The starting design is a 125-residue nanobody with no settled place on its target, a DUF493 domain-containing protein from Flavobacteriales: the prediction cannot dock it with confidence. Every structure and outcome here reflects a computational model's view of the interface, and none comes from the lab.

Target: MEEFEGLKVQLEQTDFPQVYFFKFIVPNKNDNVARVSALYSSDTQVQMKPSSSGKFISMSAKQVMLSADEIISIYKKASAIEGIISL

Starting nanobody: QVQLQESGGGLVQPGGSLRLSCAASGFTLGDYYMGWFRQAPGKEREFVAASNWRIGITNYADSVKGRFTISTDNAKNTVYLQMNSLNSGDTAVYYCAAADPEEGSVVFEEEADYWGQGTQVTVSS

Backbone model:
């Protein structure tokens, strides 16, 4: 909650619905790509770029979001993934 | 043309503090991920800190957590690294790095798009 309070304040100053850009970096392990992909609606296209070593995957998506809380919920769910970096 | 220029390095006693600055030109800080790396003699360049301006989250290497603080001043187009409680293990050349959010990051050095020339920090033993 505290971790994202500043972001929430910034988002509440903007209009909704809006297209929001998400970017996460995850360790390249069995279920992490699926776990991040599951954060989005089935219609959302997820772009993936492996790191040069292949140990990590950068995952980007643009999705229509209806509220600041909806965006924050995605970041909170993503934070449960070990080794994830939210950008 | 994009340029990053670090400053603020120097010689400091153990337990001391330094603040590094990284002035950016040729782009607006708010459009890029910004971070710091360091390279000790004979070692690979390692991640130190990153600031994500979009979400207000900072990321730190475990070895510097609680001692170093990254910050930005968008009006001056400058990134800072406040380094406190310095020890000999912090001796290194410190590099500022930037990455376009859609093309890279500043967590893995191979994903950074732009680099400064580095500033030396030496903690006397």
């Amino acid at each position: 909650m505290e971790e994202f309070e500043g972001l929430k304040v910034q988002l509440e100053q903007t209009d909704f619905p809006q297209v929001y850009f998400f970017k996460f970096i995850v360790p390249n392990k069995n279920d992490n790509v699926a776990r991040v992909s599951a954060l989005y609606s089935s219609d959302t296209q997820v772009q993936m770029k492996p790191s040069s070593s292949g140990k990590f995957i950068s995952m980007s998506a643009k999705q229509v979001m209806l509220s600041a809380d909806e965006i924050i919920s995605i970041y909170k769910k993503a934070s449960a993934i070990e080794g994830i970096i939210s950008l | 043309q994009v340029q990053l220029q670090e400053s603020g390095g120097g010689l400091v006693q153990p337990g001391g503090s330094l603040r590094l600055s990284c002035a950016a030109s040729g782009f607006t800080l708010g459009d890029y991920y910004m971070g710091w790396f360091r390279q000790a003699p004979g070692k690979e360049r390692e991640f130190v800190a990153a600031s994500n301006w979009r979400i207000g989250i900072t990321n730190y290497a475990d070895s510097v957590k609680g001692r170093f603080t990254i910050s930005t001043d968008n009006a001056k187009n400058t990134v800072y690294l406040q380094m406190n409680s310095l020890n000999s293990g912090d001796t290194a050349v410190y590099y500022c790095a930037a990455a376009d959010p859609e093309e890279g990051s500043v967590v893995f050095e191979e994903e950074a798009d732009y680099w400064g020339q580095g500033t030396q920090v030496t903690v006397s033993s």

Numbering runs sequentially along each chain, without an antibody scheme. All mutations are in the nanobody's binding loops, CDR1, CDR2 and CDR3. Each variant is built from and compared with the incumbent, the best design so far.

## Variant 1: positions 54 and 102

The mutations are arginine 54 to leucine in CDR2 and glutamate 102 to tyrosine in CDR3, neither residue having a known partner. Predicted affinity decreases, and the starting design stays. The variant also lacks a reliable pose, so contacts cannot explain the drop.

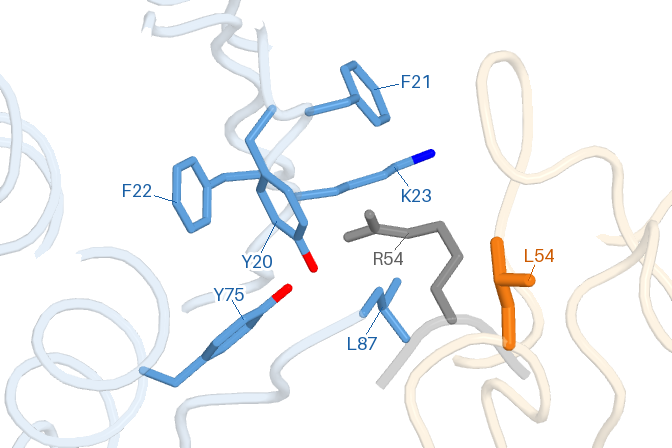
Arginine 54 to leucine near target Tyr20, Phe21 and Leu87, with the old side chain gray, the new one orange and target residues blue. Only one of the repeated predictions is pictured each time, with dashes for its possible hydrogen bonds; the text goes by what most predictions agree on, which may be fewer bonds.

## Variant 2: positions 33, 55, 57 and 105

This variant changes tyrosine 33 to methionine in CDR1, isoleucine 55 to leucine and isoleucine 57 to methionine in CDR2, and serine 105 to tyrosine in CDR3, all without established contacts. It underperforms in silico and is dropped. Its placement remains uncertain, and no single mutation can be blamed.

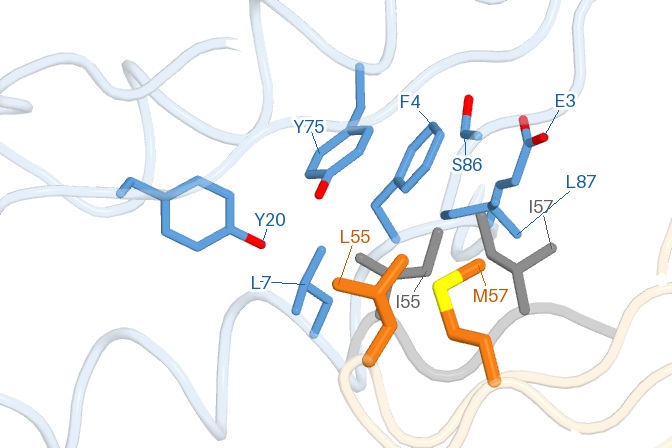
Isoleucine 55 to leucine and isoleucine 57 to methionine, with target Leu7, Tyr20 and Tyr75.

## Variant 3: positions 52 and 101

Next come asparagine 52 to arginine in CDR2 and proline 101 to tyrosine in CDR3, again with no prior contacts to judge by. Predicted affinity increases, making this the incumbent.

A defined pose now appears. Arg52 hydrogen-bonds to the target's Tyr20 and Tyr75 and to the backbone of its Phe21 and Leu87, while Tyr101 rests against Phe21. Arginine's long reach and multiple hydrogen-bond donors plausibly anchor the loop, though either mutation could contribute.

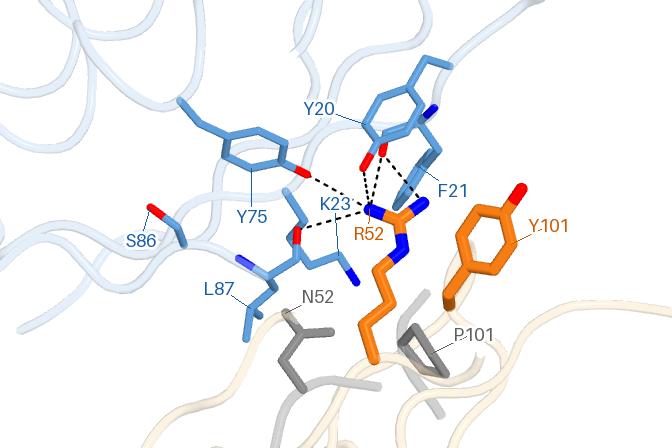
Asparagine 52 to arginine and proline 101 to tyrosine, with target Tyr20, Phe21, Tyr75 and Leu87.

## Variant 4: positions 52, 54, 108 and 111

Arginine 52 to threonine replaces that hydrogen-bonding residue, and arginine 54 to glutamine alters one that grazes target Gln10. In CDR3, phenylalanine 108 to tyrosine changes a ring lying against target Ile25, Ser51 and Phe56, and glutamate 111 to tyrosine removes the salt-bridge partner of target Lys49.

Predicted affinity is lower, so the incumbent holds. The pose becomes unreliable, perhaps because polar attachments in both loops go at once.

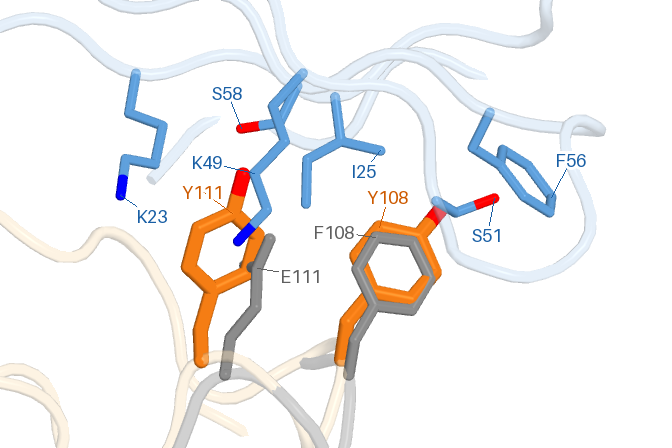
Glutamate 111 to tyrosine and phenylalanine 108 to tyrosine, laid onto the earlier design's pose, with target Ile25, Lys49 and Phe56.

## Variant 5: positions 101 and 104

CDR3 receives tyrosine 101 to tryptophan, at the contact with target Phe21, and glycine 104 to tryptophan, where the nanobody backbone hydrogen-bonds to target Lys23. The pair is predicted to diminish binding and is discarded. No dependable pose survives. The large rings may not fit, or the loop may need glycine's conformational freedom.

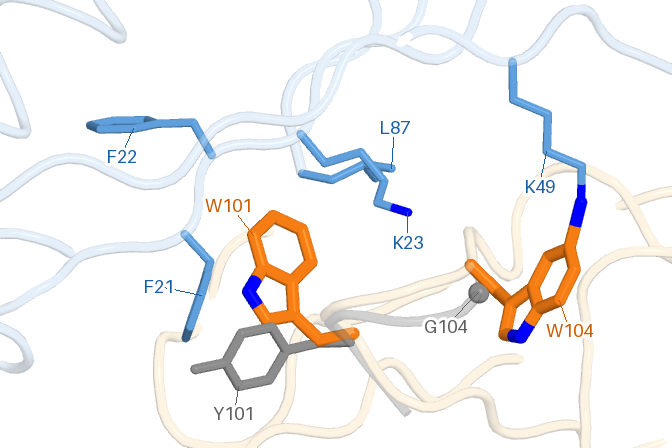
Tyrosine 101 to tryptophan and glycine 104 to tryptophan, with target Phe21 and Lys23.

## Variant 6: positions 33 and 110

Tyrosine 33 to arginine changes a residue touching target Leu87, and glutamate 110 to aspartate shortens a CDR3 residue that lies against and hydrogen-bonds to target Ser52. Predicted affinity is essentially unchanged, and the incumbent stays.

Arg33 still reaches Leu87 but sits near the like charge of target Lys23. Asp110 keeps only its bond to the serine side chain, and the nanobody's Val107 loses Leu87. New backbone hydrogen bonds, from Gly56 to target Gln10 and Glu102 to Lys23, may compensate.

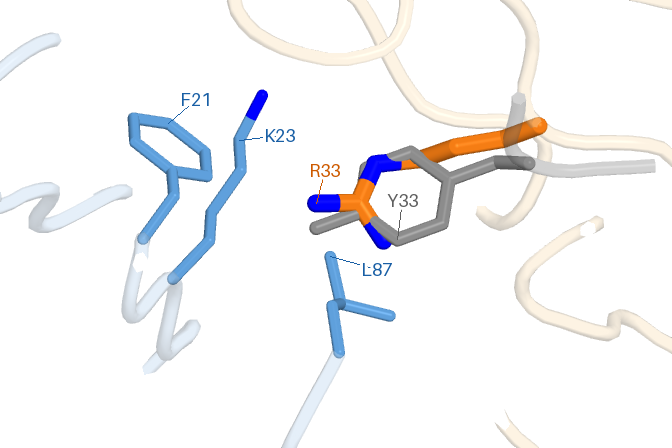
Tyrosine 33 to arginine, with target Phe21, Lys23 and Leu87.

## Variant 7: positions 108 and 111

Phenylalanine 108 to isoleucine removes the ring against target Ile25, Ser51 and Phe56, while glutamate 111 to lysine reverses the charge facing target Lys49. Predicted affinity decreases sharply, and neither mutation is kept. The model can no longer place the nanobody. Repulsion between lysines and poorer coverage of the hydrophobic patch are both plausible causes.

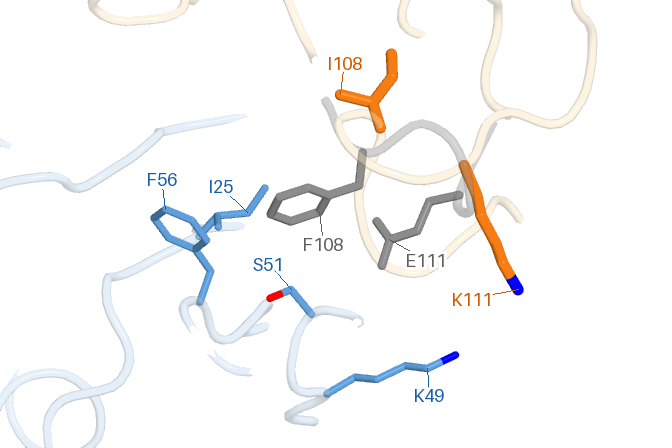
Phenylalanine 108 to isoleucine and glutamate 111 to lysine, with target Ile25, Lys49 and Phe56.

## Variant 8: position 102

The only mutation is glutamate 102 to methionine, replacing a residue that touches target Phe21 and forms a salt bridge with target Lys62. The variant performs about the same in silico and is not adopted. Met102 lies against both residues, suggesting that nonpolar contact can stand in for this charge pair.

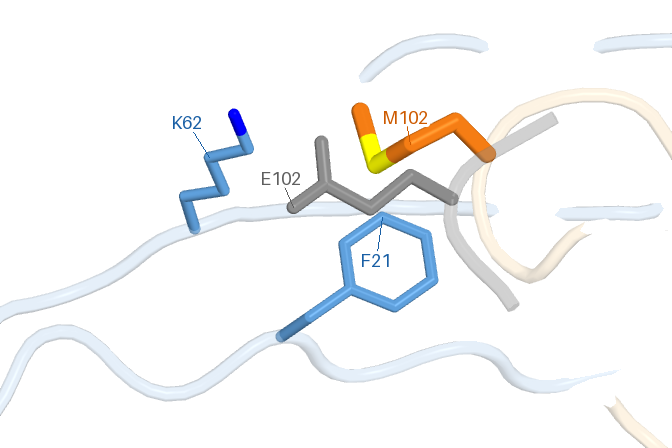
Glutamate 102 to methionine, with target Phe21 and Lys62.

## Variant 9: position 101

Tyrosine 101 to isoleucine puts a smaller, branched side chain where the ring meets target Phe21. This outperforms the incumbent in silico and replaces it. Ile101 keeps the Phe21 contact and adds a hydrogen bond from its backbone to target Lys23. Less bulk probably lets the loop settle closer to the target's strand.

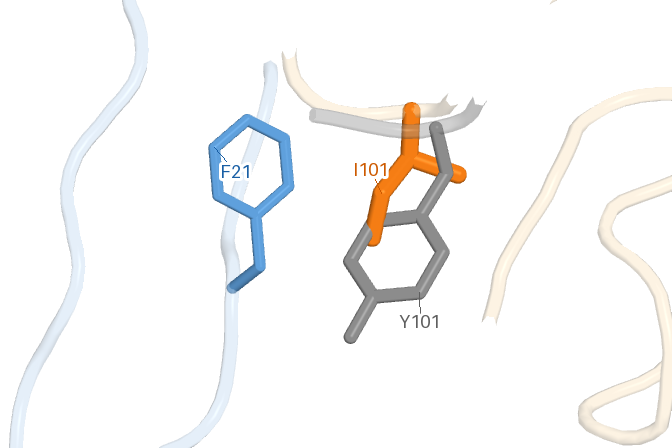
Tyrosine 101 to isoleucine, with target Phe21.

## Variant 10: positions 52 and 101

Arginine 52 to tryptophan replaces the residue bonded to target Tyr20 and the backbone of Phe21 and Leu87. Isoleucine 101 to methionine changes the one meeting target Phe21 and Lys23. Predicted affinity is much lower, leaving the incumbent in place. The docking is uncertain again. Tryptophan cannot reproduce arginine's fan of hydrogen bonds, a likely cause, though methionine's part is unresolved.

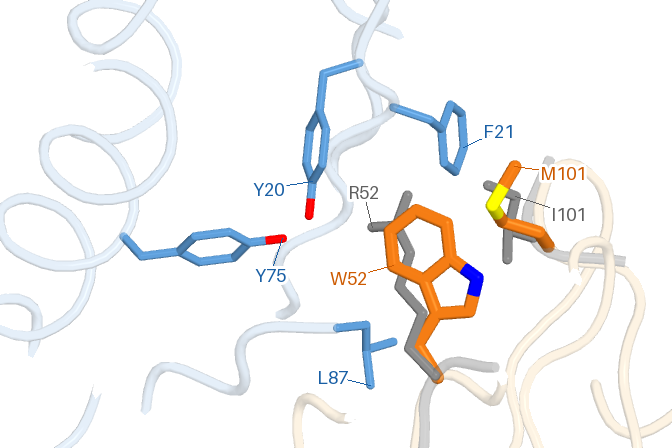
Arginine 52 to tryptophan and isoleucine 101 to methionine, with target Tyr20, Phe21 and Leu87.

## Variant 11: position 105

Serine 105 to tyrosine enlarges a CDR3 residue that only brushes target Leu87. The mutation is predicted to boost binding and is carried forward.

Tyr105 spreads across the target's Lys23, Ile25, Ser58 and Leu87, apparently covering strand surface that serine leaves open. Nanobody Glu111 gains hydrogen bonds to target Ser52, while Arg52 loses target Tyr20 and Val107 loses target Ile25. Variant 2 contained this same mutation, so a losing combination can hide a useful change.

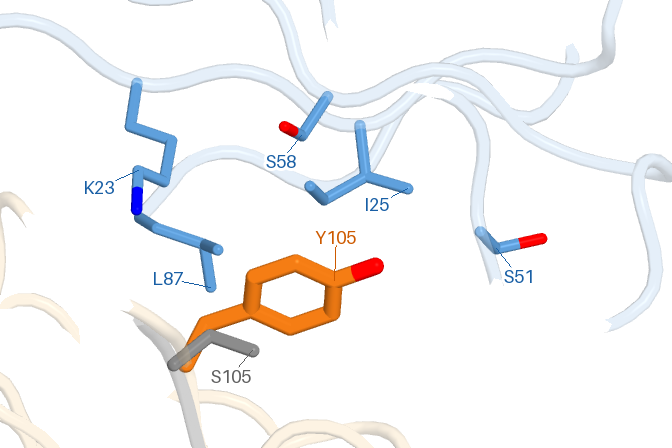
Serine 105 to tyrosine, with target Lys23, Ile25, Ser58 and Leu87.

## Variant 12: positions 54, 101, 107 and 113

Arginine 54 to leucine changes the residue grazing target Gln10, and isoleucine 101 to leucine the one meeting target Phe21 and Lys23. In CDR3, valine 107 to isoleucine extends a side chain touching target Ile85, and aspartate 113 to glutamine alters one with no lasting contact. Predicted affinity is higher, and all four enter the incumbent.

Ile107 reaches the target's Ile25, Ile85 and Leu87, Leu101 preserves the earlier contacts, and Leu54 and Gln113 have no stable partner. Arg52 regains target Tyr20, Glu102 leans on target Lys62, and Glu110 takes over hydrogen bonding to target Ser52 from Glu111. Fuller hydrophobic packing at 107 is an attractive explanation, but it is not tested alone.

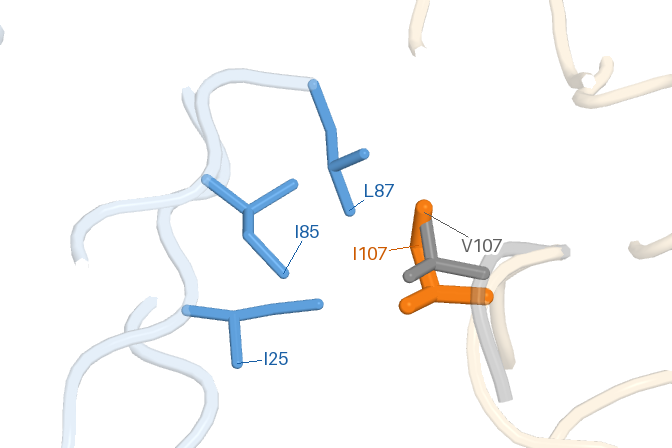
Valine 107 to isoleucine, with target Ile25, Ile85 and Leu87.

## Variant 13: positions 52 and 57

Arginine 52 to phenylalanine removes the donors that bond to target Tyr20 and the backbone of Phe21 and Leu87. Isoleucine 57 to leucine reshapes a contact with target Leu7, Tyr75 and Leu87. The variant underperforms badly in silico and is set aside. It has no trustworthy pose. Losing arginine seems the likelier cause, since the other mutation is conservative.

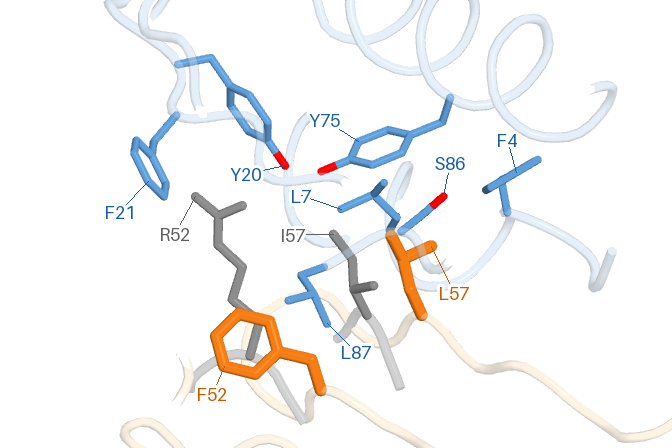
Isoleucine 57 to leucine and arginine 52 to phenylalanine, with target Leu7, Tyr20, Tyr75 and Leu87.

## Variant 14: positions 103 and 107

Glutamate 103 to tyrosine changes a CDR3 residue without a steady partner, and isoleucine 107 to histidine changes the one against target Ile25, Ile85 and Leu87. Predicted affinity decreases steeply, so the incumbent remains.

Tyr103 finds no partner either, and His107 keeps only Ile25 and Ile85. The nanobody's Gly104 loses its bond to target Lys23, Tyr105 leaves target Ser58, and Glu110 no longer lies against target Ser52. A polar ring on a hydrophobic patch may unsettle the whole loop, although Tyr103 could also contribute.

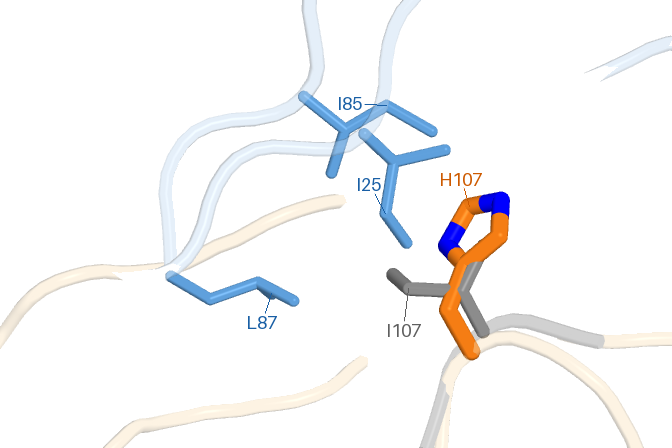
Isoleucine 107 to histidine, with target Ile25, Ile85 and Leu87.

## Variant 15: positions 29, 30, 33 and 109

Leucine 29 to serine and glycine 30 to serine in CDR1, and glutamate 109 to proline in CDR3, affect residues with no persistent contact. Tyrosine 33 to phenylalanine removes the hydroxyl from a ring touching target Lys23 and Leu87. Predicted affinity holds level, and the incumbent is retained.

Phe33 keeps those contacts, suggesting the hydroxyl is dispensable, and the other three stay unengaged. Arg52 gains a bond to target Tyr75, while Ile55 loses target Leu7 and Ile107 loses target Ile25.

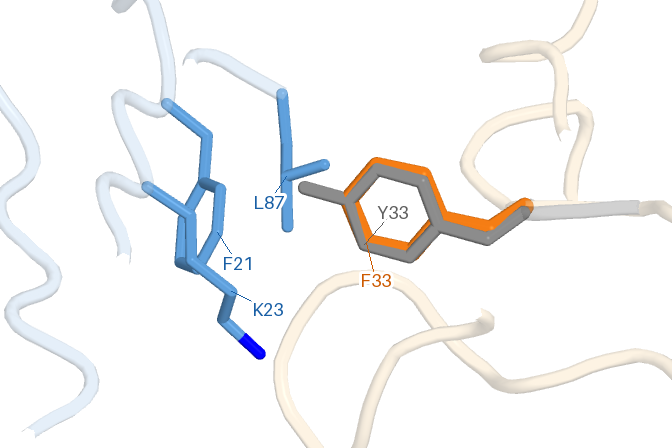
Tyrosine 33 to phenylalanine, with target Phe21, Lys23 and Leu87.

## Variant 16: positions 29 and 53

Leucine 29 to serine returns, paired with tryptophan 53 to valine in CDR2. Neither old residue consistently touches the target. Predicted affinity increases, and this becomes the incumbent. The new residues make no steady contact either, so the interface does not explain the gain, though an effect on loop shape is possible.

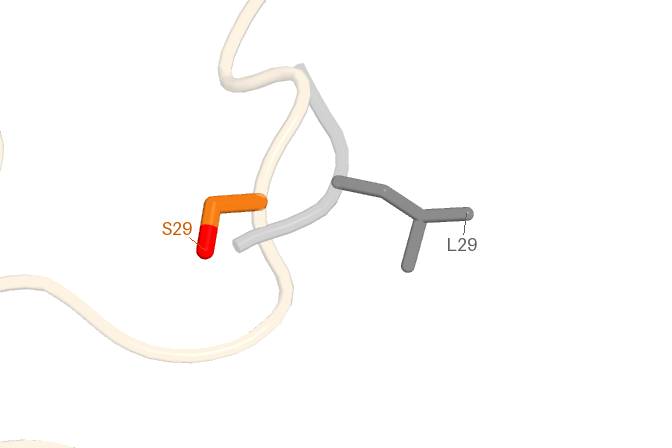
Leucine 29 to serine, with no target residue close enough to draw.

## Variant 17: position 107

Isoleucine 107 to leucine moves the branch point of the side chain against target Ile25, Ile85 and Leu87. Predicted affinity shows no real change, and isoleucine stays. Leu107 gives up Leu87, while nanobody Tyr33 picks up target Lys23. Histidine also lost Leu87, so this result suggests that nonpolar character matters more here than that particular contact.

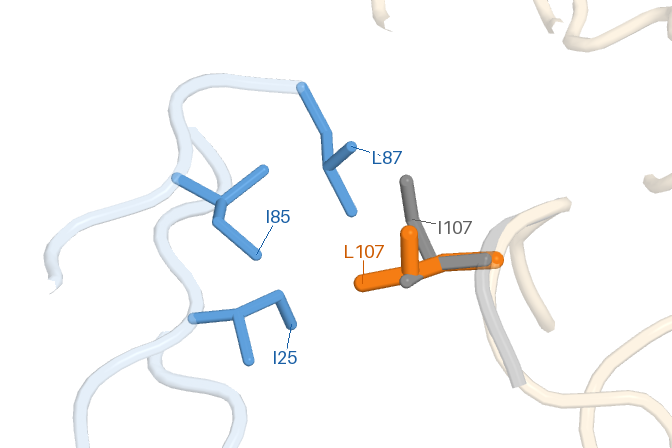
Isoleucine 107 to leucine, with target Ile25, Ile85 and Leu87.

## Variant 18: positions 52, 54, 104 and 111

Arginine 52 to tyrosine replaces the partner of the target's Phe21 and Leu87 backbone, and leucine 54 to aspartate changes a residue now skimming target Gln10. Glycine 104 to alanine adds a methyl where the backbone bonds to target Lys23, and glutamate 111 to glycine removes the charge paired with target Lys49.

Together they are predicted to diminish binding greatly, and none is kept. The pose is no longer credible, but with several polar contacts disturbed, the blame cannot be assigned.

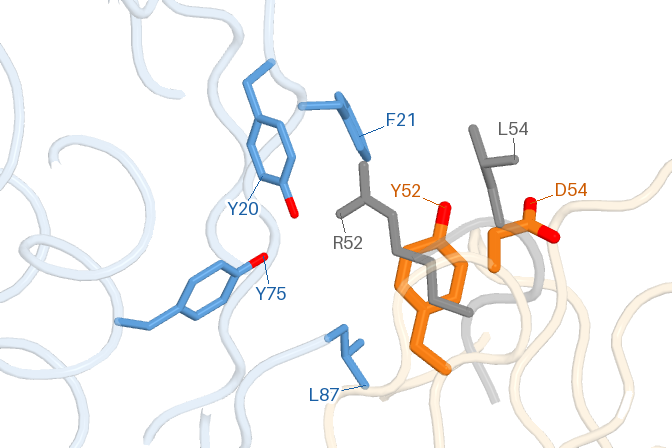
Arginine 52 to tyrosine and leucine 54 to aspartate, with target Tyr20, Phe21, Tyr75 and Leu87.

## Variant 19: position 52

Arginine 52 to isoleucine, on its own, replaces the residue hydrogen-bonded to the backbone of target Phe21 and Leu87. Predicted affinity is far lower, and the incumbent stands.

Ile52 touches Leu87 but its side chain cannot hydrogen-bond, and nearby Ile55 loses target Leu7 and Tyr20. This isolates arginine's importance and suggests that its bonds also position the hydrophobic residues of CDR2.

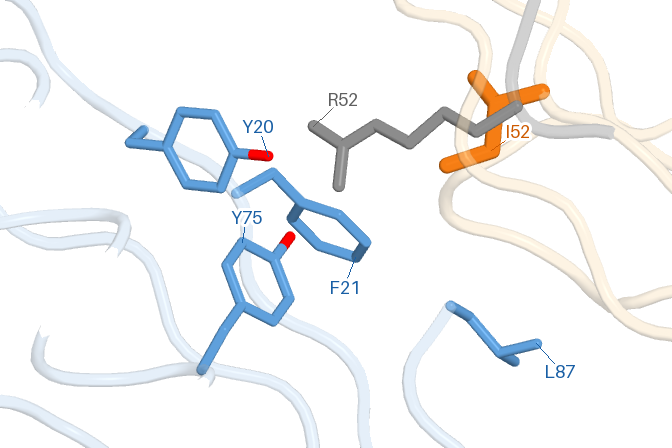
Arginine 52 to isoleucine, with target Tyr20, Phe21, Tyr75 and Leu87.

## What the target wants

The best design is variant 16, which has a confidently modelled interface and far outperforms the start in silico. It carries the new residues Ser29, Arg52, Val53, Leu54, Leu101, Tyr105, Ile107 and Gln113.

Final nanobody: QVQLQESGGGLVQPGGSLRLSCAASGFTSGDYYMGWFRQAPGKEREFVAASRVLIGITNYADSVKGRFTISTDNAKNTVYLQMNSLNSGDTAVYYCAAADLEEGYVIFEEEAQYWGQGTQVTVSS

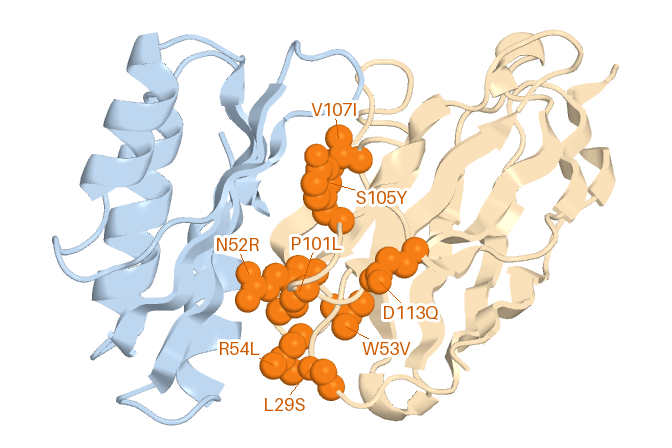
The final complex, with the target pale blue, the nanobody pale orange and side chains that differ from the start as orange spheres.

In CDR2, the predictions favor arginine at 52, bonded to the backbone of target Phe21 and Leu87. Every variant that replaces it fares worse. Nearby, Ile55 and Ile57 cover target Leu7, Tyr20, Tyr75 and Leu87, and Asn59 bonds to the backbone of target Ser86, though none is tested alone.

Along the target's strands, the predictions favor a hydrophobic CDR3: isoleucine or leucine at 101 against Phe21, tyrosine at 105 across Lys23, Ile25, Ser58 and Leu87, and isoleucine or leucine at 107 against Ile25 and Ile85. They also appear to favor keeping Gly104 at target Lys23, Phe108 at target Phe56 and Glu111 opposite target Lys49, although that evidence comes from combined mutations. Positions 33, 102 and 110 make contacts but tolerate the substitutions tried.

The clearest thing to avoid is losing Arg52. Less certainly, the predictions disfavor tryptophans at 101 and 104, a polar ring at 107 and a positive charge at 111.